The target is a bacterial transcriptional repressor.

Target sequence: MRKSRILKSIKDRGLKITPQRQLIAEVLEGNKEHPSAEDVYKKVIEIAPTVSIATVYKTLNSLADLGIIQRLDVGDSKAHFDPDTKSHSHFVCIKCRKIFDVYEELSIPEIDNGFKVLKGQAIYHGLCKDCENSQ

Starting binder sequence: RRRRRFFLSRVMEVDDDEYVVLFVSPDPGRLLYFEVELEDGRIEIREYSADDDEDYDAEDYREDIREFFRRLQ

All structures and binding effects described here are computed predictions, not experimental observations.

For the Gly29Ala + Ser49Glu variant, binding to the target probably improves. Loop residue 29 exchanges a backbone hydrogen bond to target Thr50 for nonpolar contact with target Pro49, while Glu49, in the fourth strand, only grazes target Pro19. Several binder contacts with Pro19 and Thr50 are lost, so the gain has no obvious explanation. This becomes the working design.

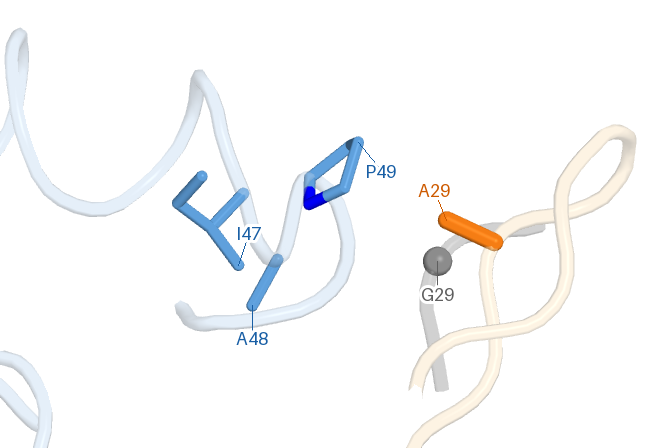
Gly29Ala near target Ile47, Ala48 and Pro49, with the old side chain gray, the new one orange and target residues blue. Each close-up shows one of several predicted models, with close polar atoms joined by dashes; only those that persist from model to model count as bonds in the text.

Applied to the working design, Val20Phe + Glu49Arg is predicted to disfavor binding strongly. No reliable complex emerges. Val20, in the second strand, had rested against target Ile17 and Gln22, where a phenyl ring may not fit, although the charge reversal at binder position 49 could also be responsible.

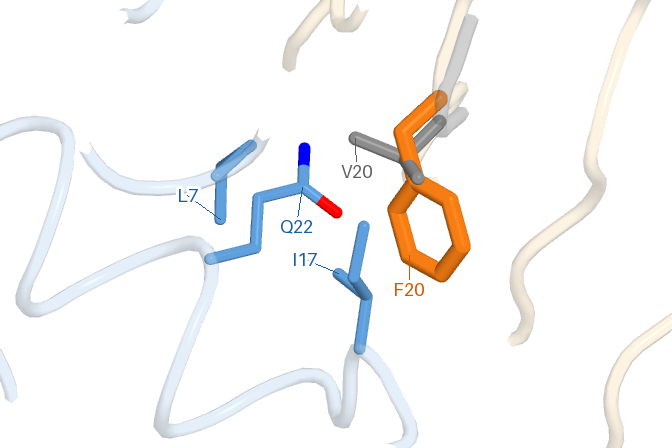
Val20Phe with target Leu7, Ile17 and Gln22.

The bottom line on Asp15Glu + Tyr33Ser + Asp55Pro is improved predicted binding. Glu15 preserves the salt bridge to target Lys8 and no longer sits close to the like charge of target Asp12. In the third strand, Ser33 gives up the tyrosine's contacts with target Ile17 and Thr18, but keeps Pro19 and hydrogen-bonds to Gln22. Binder Val20 gains a backbone hydrogen bond to that glutamine, and binder Leu22 and Leu31 return to Pro19, suggesting that the smaller residue lets the sheet settle. Pro55 makes no lasting contact. The credit cannot be divided, and all three mutations are carried forward.

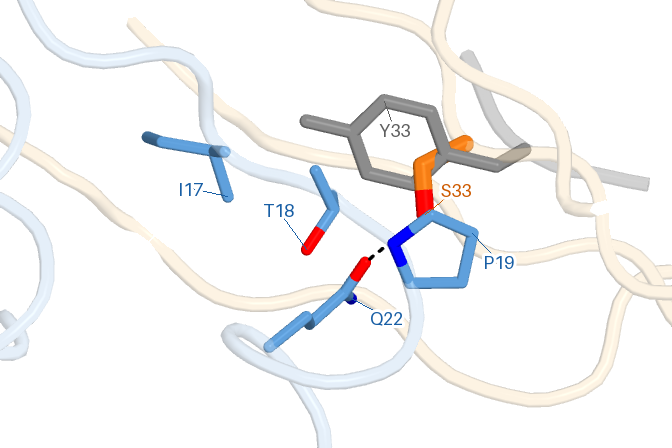
Tyr33Ser with target Ile17, Thr18, Pro19 and Gln22.

With Glu15Tyr + Leu32Val, predicted affinity is diminished relative to the working design. Tyr15 lies against target Lys8, Lys11 and Asp12 and hydrogen-bonds to the aspartate, but cannot form the salt bridge to Lys8. Binder Glu18 also loses its bridge to Lys11, though Glu49 gains one to target Lys16. Position 32 remains marginal to the interface. Charge pairing may be worth more here than added surface.

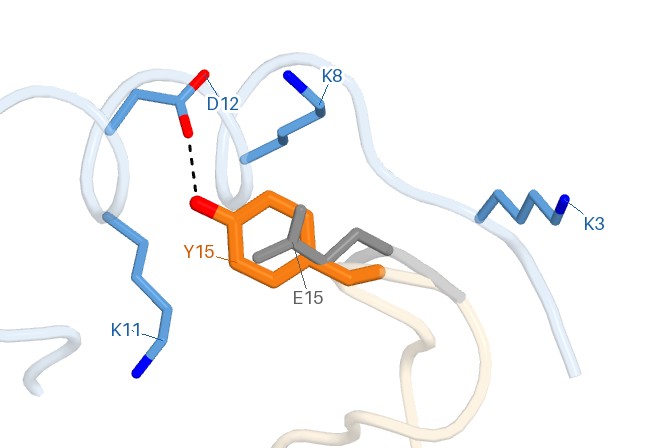
Glu15Tyr with target Lys3, Lys8, Lys11 and Asp12.

Should Pro28Gly + Ser33Phe be made, recognition of the target is expected to deteriorate sharply. Gly28 merely skims the target stretch from Ile47 to Thr50. Phe33 covers target Ile17, Thr18, Pro19 and Gln22, but has no hydroxyl, and the hydrogen bonds from binder positions 33 and 20 to Gln22 disappear. So does the salt bridge from binder Glu47 to target Lys16. The ring plausibly crowds a site better served by a small polar group.

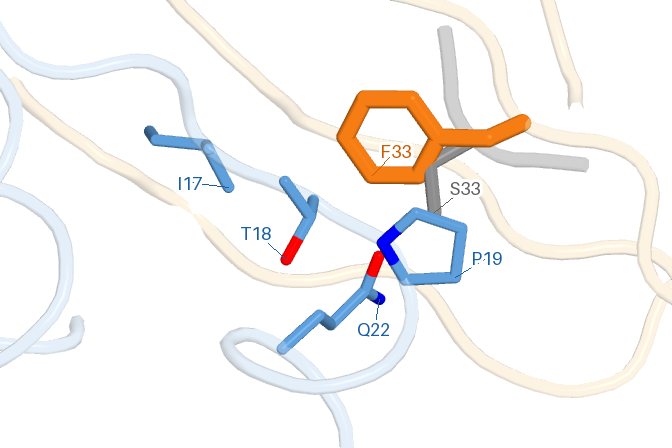
Ser33Phe with target Ile17, Thr18, Pro19 and Gln22.

When Val14Ser + Leu72His is modeled, the stability of the complex is essentially unaffected. Val14, in the first strand, had touched target Leu7, Lys8 and Lys11. Serine keeps Leu7 and hydrogen-bonds to Lys11, while His72 in the helix lets go of target Met1. The binder's Glu15 salt bridge is lost, but its Met12 and Val20 gain nonpolar contacts, perhaps in compensation. The working design is retained.

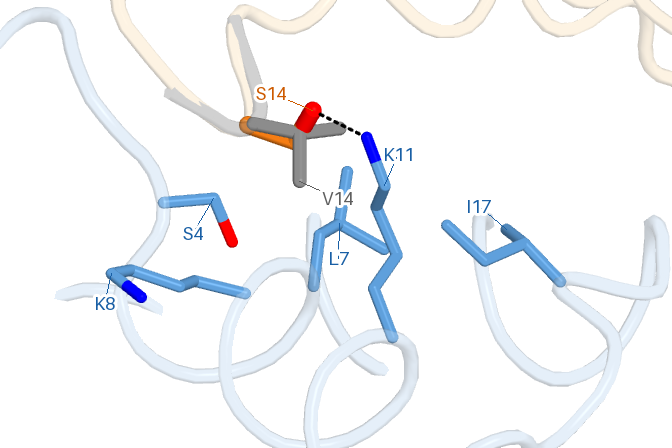
Val14Ser with target Ser4, Leu7, Lys8, Lys11 and Ile17.

For the Glu15Tyr + Leu22Phe + Ala50Tyr variant, binding probably deteriorates severely. The binder cannot be placed with confidence. Tyr15 was compatible with a defined complex earlier, so suspicion falls on the other new rings. Leu22 had fitted against target Pro19 and Leu23, and Ala50 lay at the fringe of Pro19; either site may lack room.

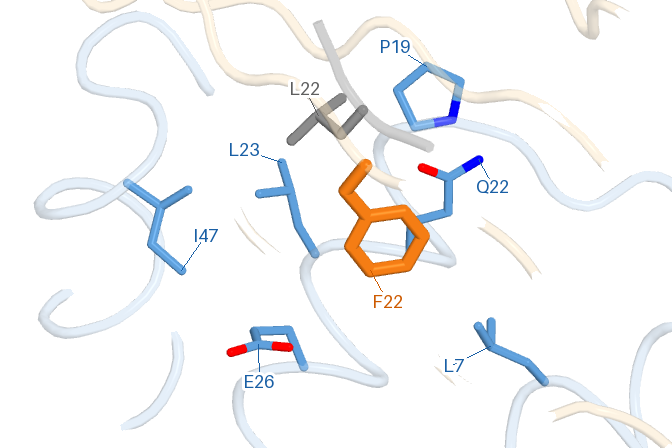
Leu22Phe with target Leu7, Pro19, Gln22, Leu23, Glu26 and Ile47.

Introduced into the working design, Met12Lys + Val14Gln is predicted to weaken binding greatly. Lys12 touches target Ser4 and Leu7 but loses methionine's contact with Glu26, despite their opposite charges. Gln14 retreats from target Lys8 and Lys11, and binder Glu47 replaces Glu18 as the partner of Lys11. Since serine was tolerated at position 14, polarity alone is an unlikely cause there. Glutamine's length, or a charge beside hydrophobic Leu7, may be the difficulty.

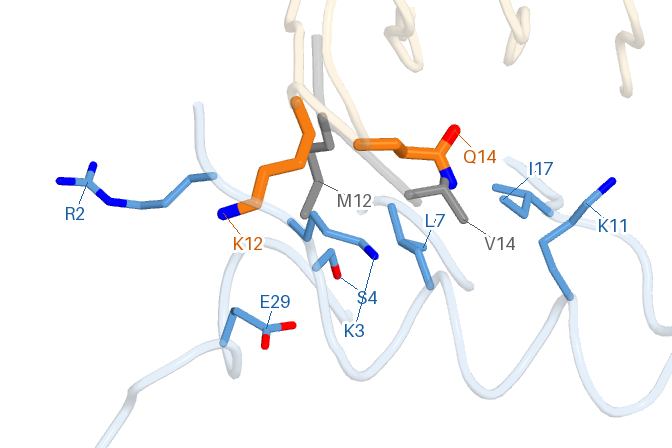
Met12Lys + Val14Gln with target Arg2, Lys3, Ser4, Leu7, Lys11, Ile17 and Glu29.

The verdict on Met12Leu + Leu22Arg + Glu49Ser is much poorer predicted binding. Leu12 keeps methionine's contacts with target Leu7 and Glu26. Arg22 forms a salt bridge to Glu26, but abandons target Pro19 and Leu23. Glu49, which in the working design lies along target Lys16, Ile17 and Thr18, becomes a serine that hardly reaches them. Binder Val20 also loses its hydrogen bond to Gln22. An exposed ion pair seems poor repayment for this lost fit.

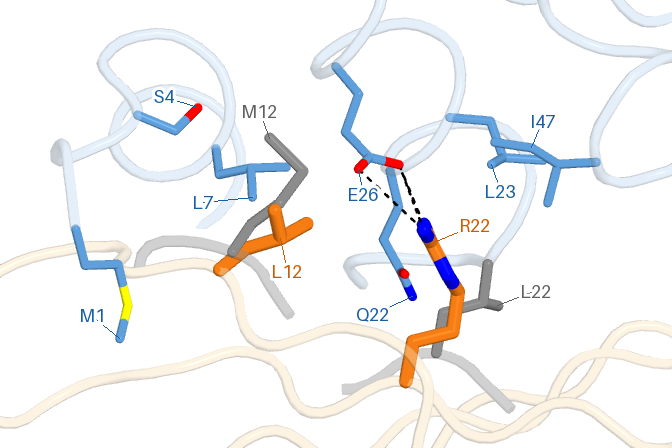
Met12Leu + Leu22Arg with target Met1, Ser4, Leu7, Gln22, Leu23, Glu26 and Ile47.

With Met12Leu + Pro28Gly, predicted affinity rises above that of the working design. Leu12 now adds target Arg2, Ser4 and Ala25 to Leu7 and Glu26, and binder Val20 also reaches Leu7. Gly28 makes a backbone hydrogen bond to target Thr50, where proline had no steady contact, perhaps because the loop is freer to turn. Both mutations are kept. Each appeared earlier in a much poorer design, which implicates their companions there: Ser33Phe in one case, Leu22Arg or Glu49Ser in the other.

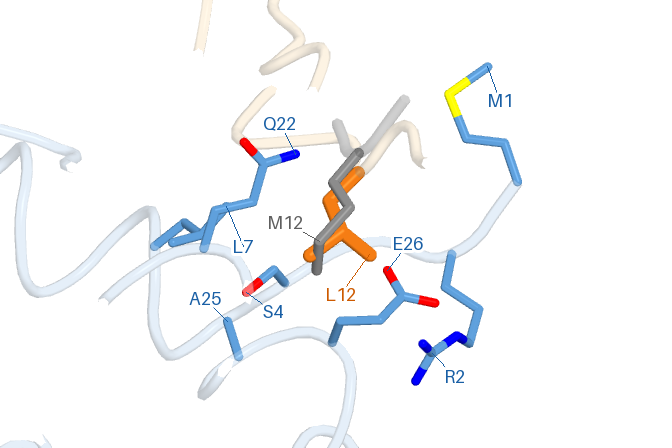
Met12Leu with target Met1, Arg2, Ser4, Leu7, Gln22, Ala25 and Glu26.

Should Asp16Met + Asp27Asn + Leu72Phe be made, recognition is expected to suffer badly. Methionine at loop position 16 forfeits the salt bridge to target Lys3 and finds no other partner. Asn27 stays peripheral, Phe72 gains contact with target Met1, and binder Leu12 slips off target Ala25. Removing acidic groups that face a lysine-rich surface is a plausible cause.

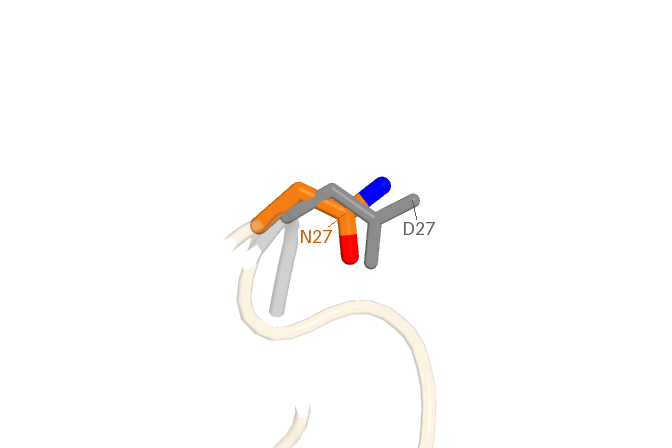
Asp27Asn, with no target residue near enough to be drawn.

When Val24Met + Phe69Leu is modeled, the complex is markedly destabilized. Met24 extends from the second strand to target Ile47 and Ala48, which valine scarcely approached. In the helix, however, Leu69 loses phenylalanine's hold on target Met1. Although binder Glu13 and Leu72 pick up Met1, Leu12 separates from target Arg2, Ser4 and Ala25, suggesting a looser grip on the target's N-terminal segment.

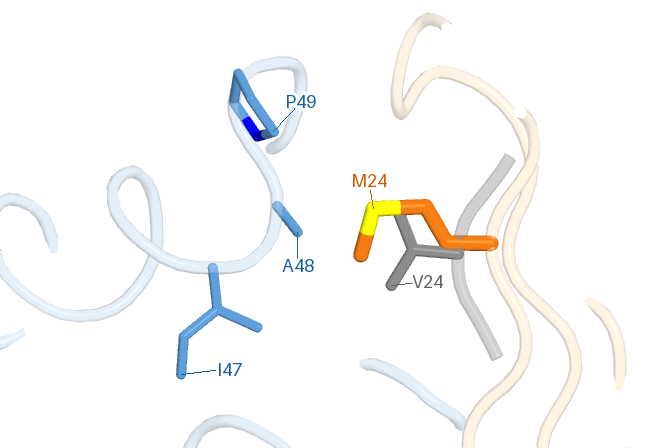
Val24Met with target Ile47, Ala48 and Pro49.

For the Glu15Leu + Leu22Asn + Leu32Val variant, binding probably falls steeply. No dependable binding mode is found, so only the former contacts offer clues. Leucine cannot pair with target Lys8, and asparagine puts a polar amide where Leu22 met the nonpolar target residues Pro19 and Leu23. The individual costs are unresolved.

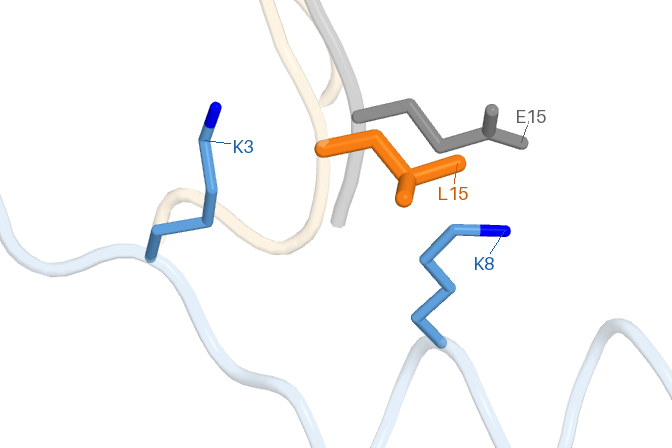
Glu15Leu with target Lys3 and Lys8, the variant superimposed on the earlier design's pose.

Applied to the working design, Glu15Asp + Leu31Pro is predicted to disfavor binding heavily. Asp15 still pairs with target Lys8, and Pro31 still touches target Pro19 and Ala48, so the local contacts explain little. Proline lacks a backbone NH and may distort the third strand. Binder Leu12 does withdraw from target Arg2, Ser4 and Ala25, consistent with a wider shift.

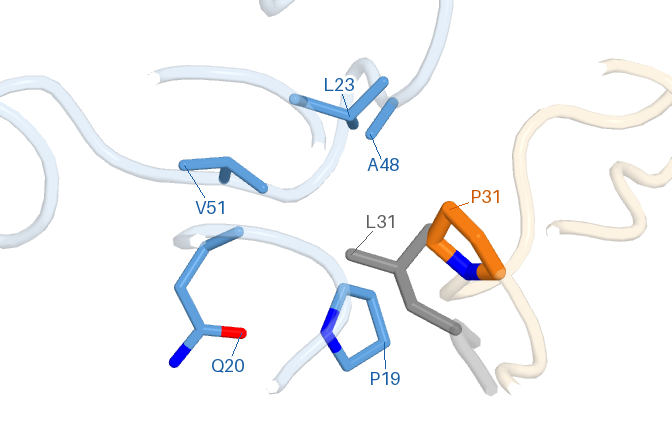
Leu31Pro with target Pro19, Gln20, Leu23, Ala48 and Val51.

The net result of Glu18Ala + Tyr19Met + Val20Ile is far poorer predicted binding. The position of the binder becomes uncertain. These consecutive second-strand residues had supplied a salt bridge to target Lys11, an aromatic contact with target Met1, and a fit against target Leu7, Ile17 and Gln22. Isoleucine is only slightly larger than valine, but its effect cannot be separated from the loss of the charge and the ring.

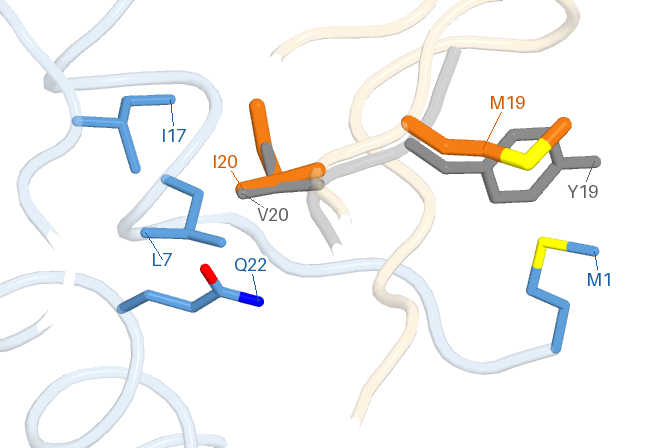
Val20Ile + Tyr19Met with target Met1, Leu7, Ile17 and Gln22.

With Val11Leu + Leu72Val, predicted affinity drops far below that of the working design. Both new side chains touch target Met1, but binder Phe68 no longer does, and Leu12 loses target Arg2 and Ala25. Binder Arg46 also comes near the like charge of target Lys11. Even conservative exchanges may upset the way strand and helix enclose Met1.

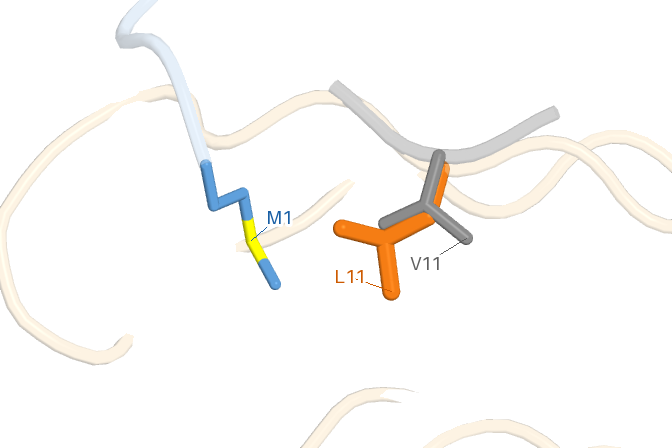
Val11Leu with target Met1.

Should Glu13Gln + Glu49Asn + Asp51Asn be made, recognition is expected to continue much as before. Gln13 preserves the main-chain hydrogen bonds to target Arg2 and Ser4, which need no side-chain charge. Asn49 still lies along target Lys16, Ile17 and Thr18 and adds a hydrogen bond to the Ile17 backbone. Asn51 remains peripheral, and binder Glu47 loses its bridge to Lys16. None of the replaced acids had formed a salt bridge, which may explain the tolerance. The mutations are not adopted.

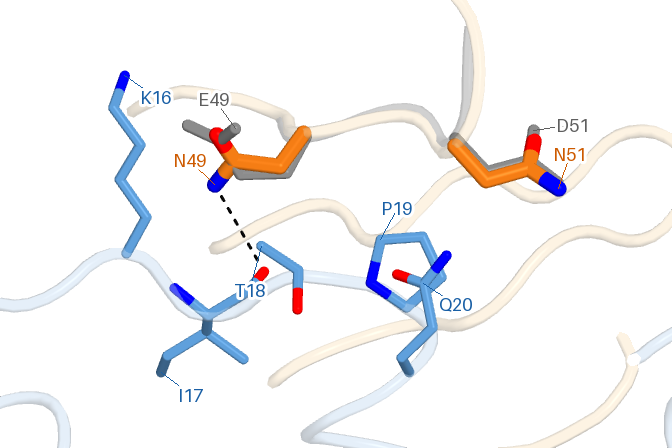
Glu49Asn + Asp51Asn with target Lys16, Ile17, Thr18, Pro19 and Gln20.

When Gly28Ala + Leu31Ile + Glu47Lys is modeled, the complex is destabilized. Ala28 keeps the hydrogen bond to target Thr50 and adds contact with Pro49. Ile31 holds target Pro19 but loses Ala48, and Lys47 surrenders the salt bridge to target Lys16. The charge reversal and the altered branching at position 31 are both plausible contributors.

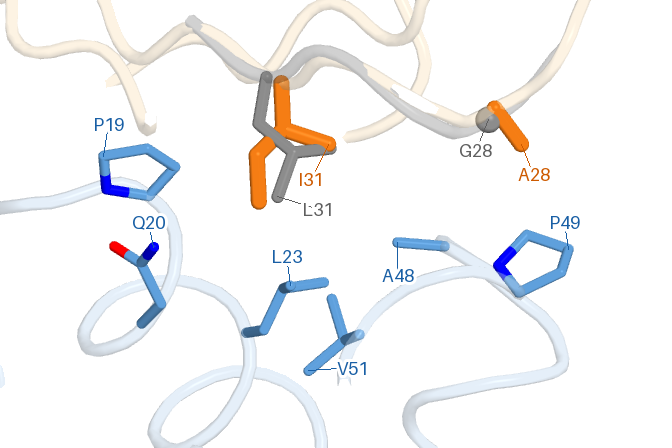
Leu31Ile + Gly28Ala with target Pro19, Gln20, Leu23, Ala48, Pro49 and Val51.

For the Val20Asn + Leu22Tyr variant, binding probably deteriorates drastically. No credible arrangement of the complex is obtained. Asparagine brings a polar group to the site beside target Leu7 and Ile17, and tyrosine brings a bulky ring to target Pro19 and Leu23. Either could disrupt the hydrophobic center of the interface.

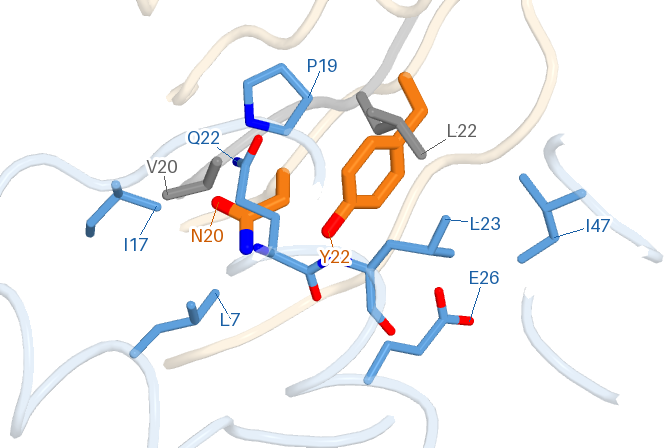
Leu22Tyr + Val20Asn with target Leu7, Ile17, Pro19, Gln22, Leu23, Glu26 and Ile47.

The best design overall carries Met12Leu + Asp15Glu + Pro28Gly + Gly29Ala + Tyr33Ser + Ser49Glu + Asp55Pro. It is predicted to bind far better than the starting binder, with a confidently modeled interface.

Final binder sequence: RRRRRFFLSRVLEVEDDEYVVLFVSPDGARLLSFEVELEDGRIEIREYEADDDEPYDAEDYREDIREFFRRLQ

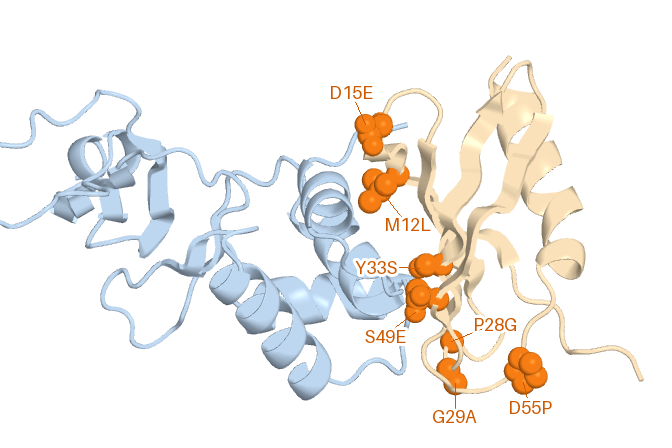
The final complex, with the target pale blue, the binder pale orange and side chains that differ from the start shown as orange spheres.

Against this target, the predictions favor a sheet with a compact aliphatic center. Binder Leu12 and Val20 meet target Leu7, while Leu22 and Leu31 gather around target Pro19, reaching Leu23 and Ala48 respectively. Every design that changes position 20 or 22 fares much worse, although always with other mutations present. Position 33 appears to suit a small hydrogen-bonding residue facing target Gln22, and position 14 accepts valine or serine.

Around this center, the predictions favor acidic binder residues that pair with the target's lysines: Asp16 with Lys3, Glu15 with Lys8, Glu18 and Glu35 with Lys11, and Glu47 with Lys16. Binder Arg10 supplies the complementary charge for target Glu26. Positions 13 and 49 tolerate neutral amides. At one end of the interface, the backbone of binder residue 13 pairs with target Arg2 and Ser4, and binder Val11, Tyr19, Phe68 and Phe69 enclose target Met1. At the other, a loop with Gly28 and Ala29 reaches target Thr50.

The modeled results argue against bulky rings or polar groups at binder positions 20 and 22, a large aromatic at 33, lysine at 12 together with glutamine at 14, proline within the third strand, repacking around target Met1, and exchanging the lysine-paired acids for hydrophobic or basic residues.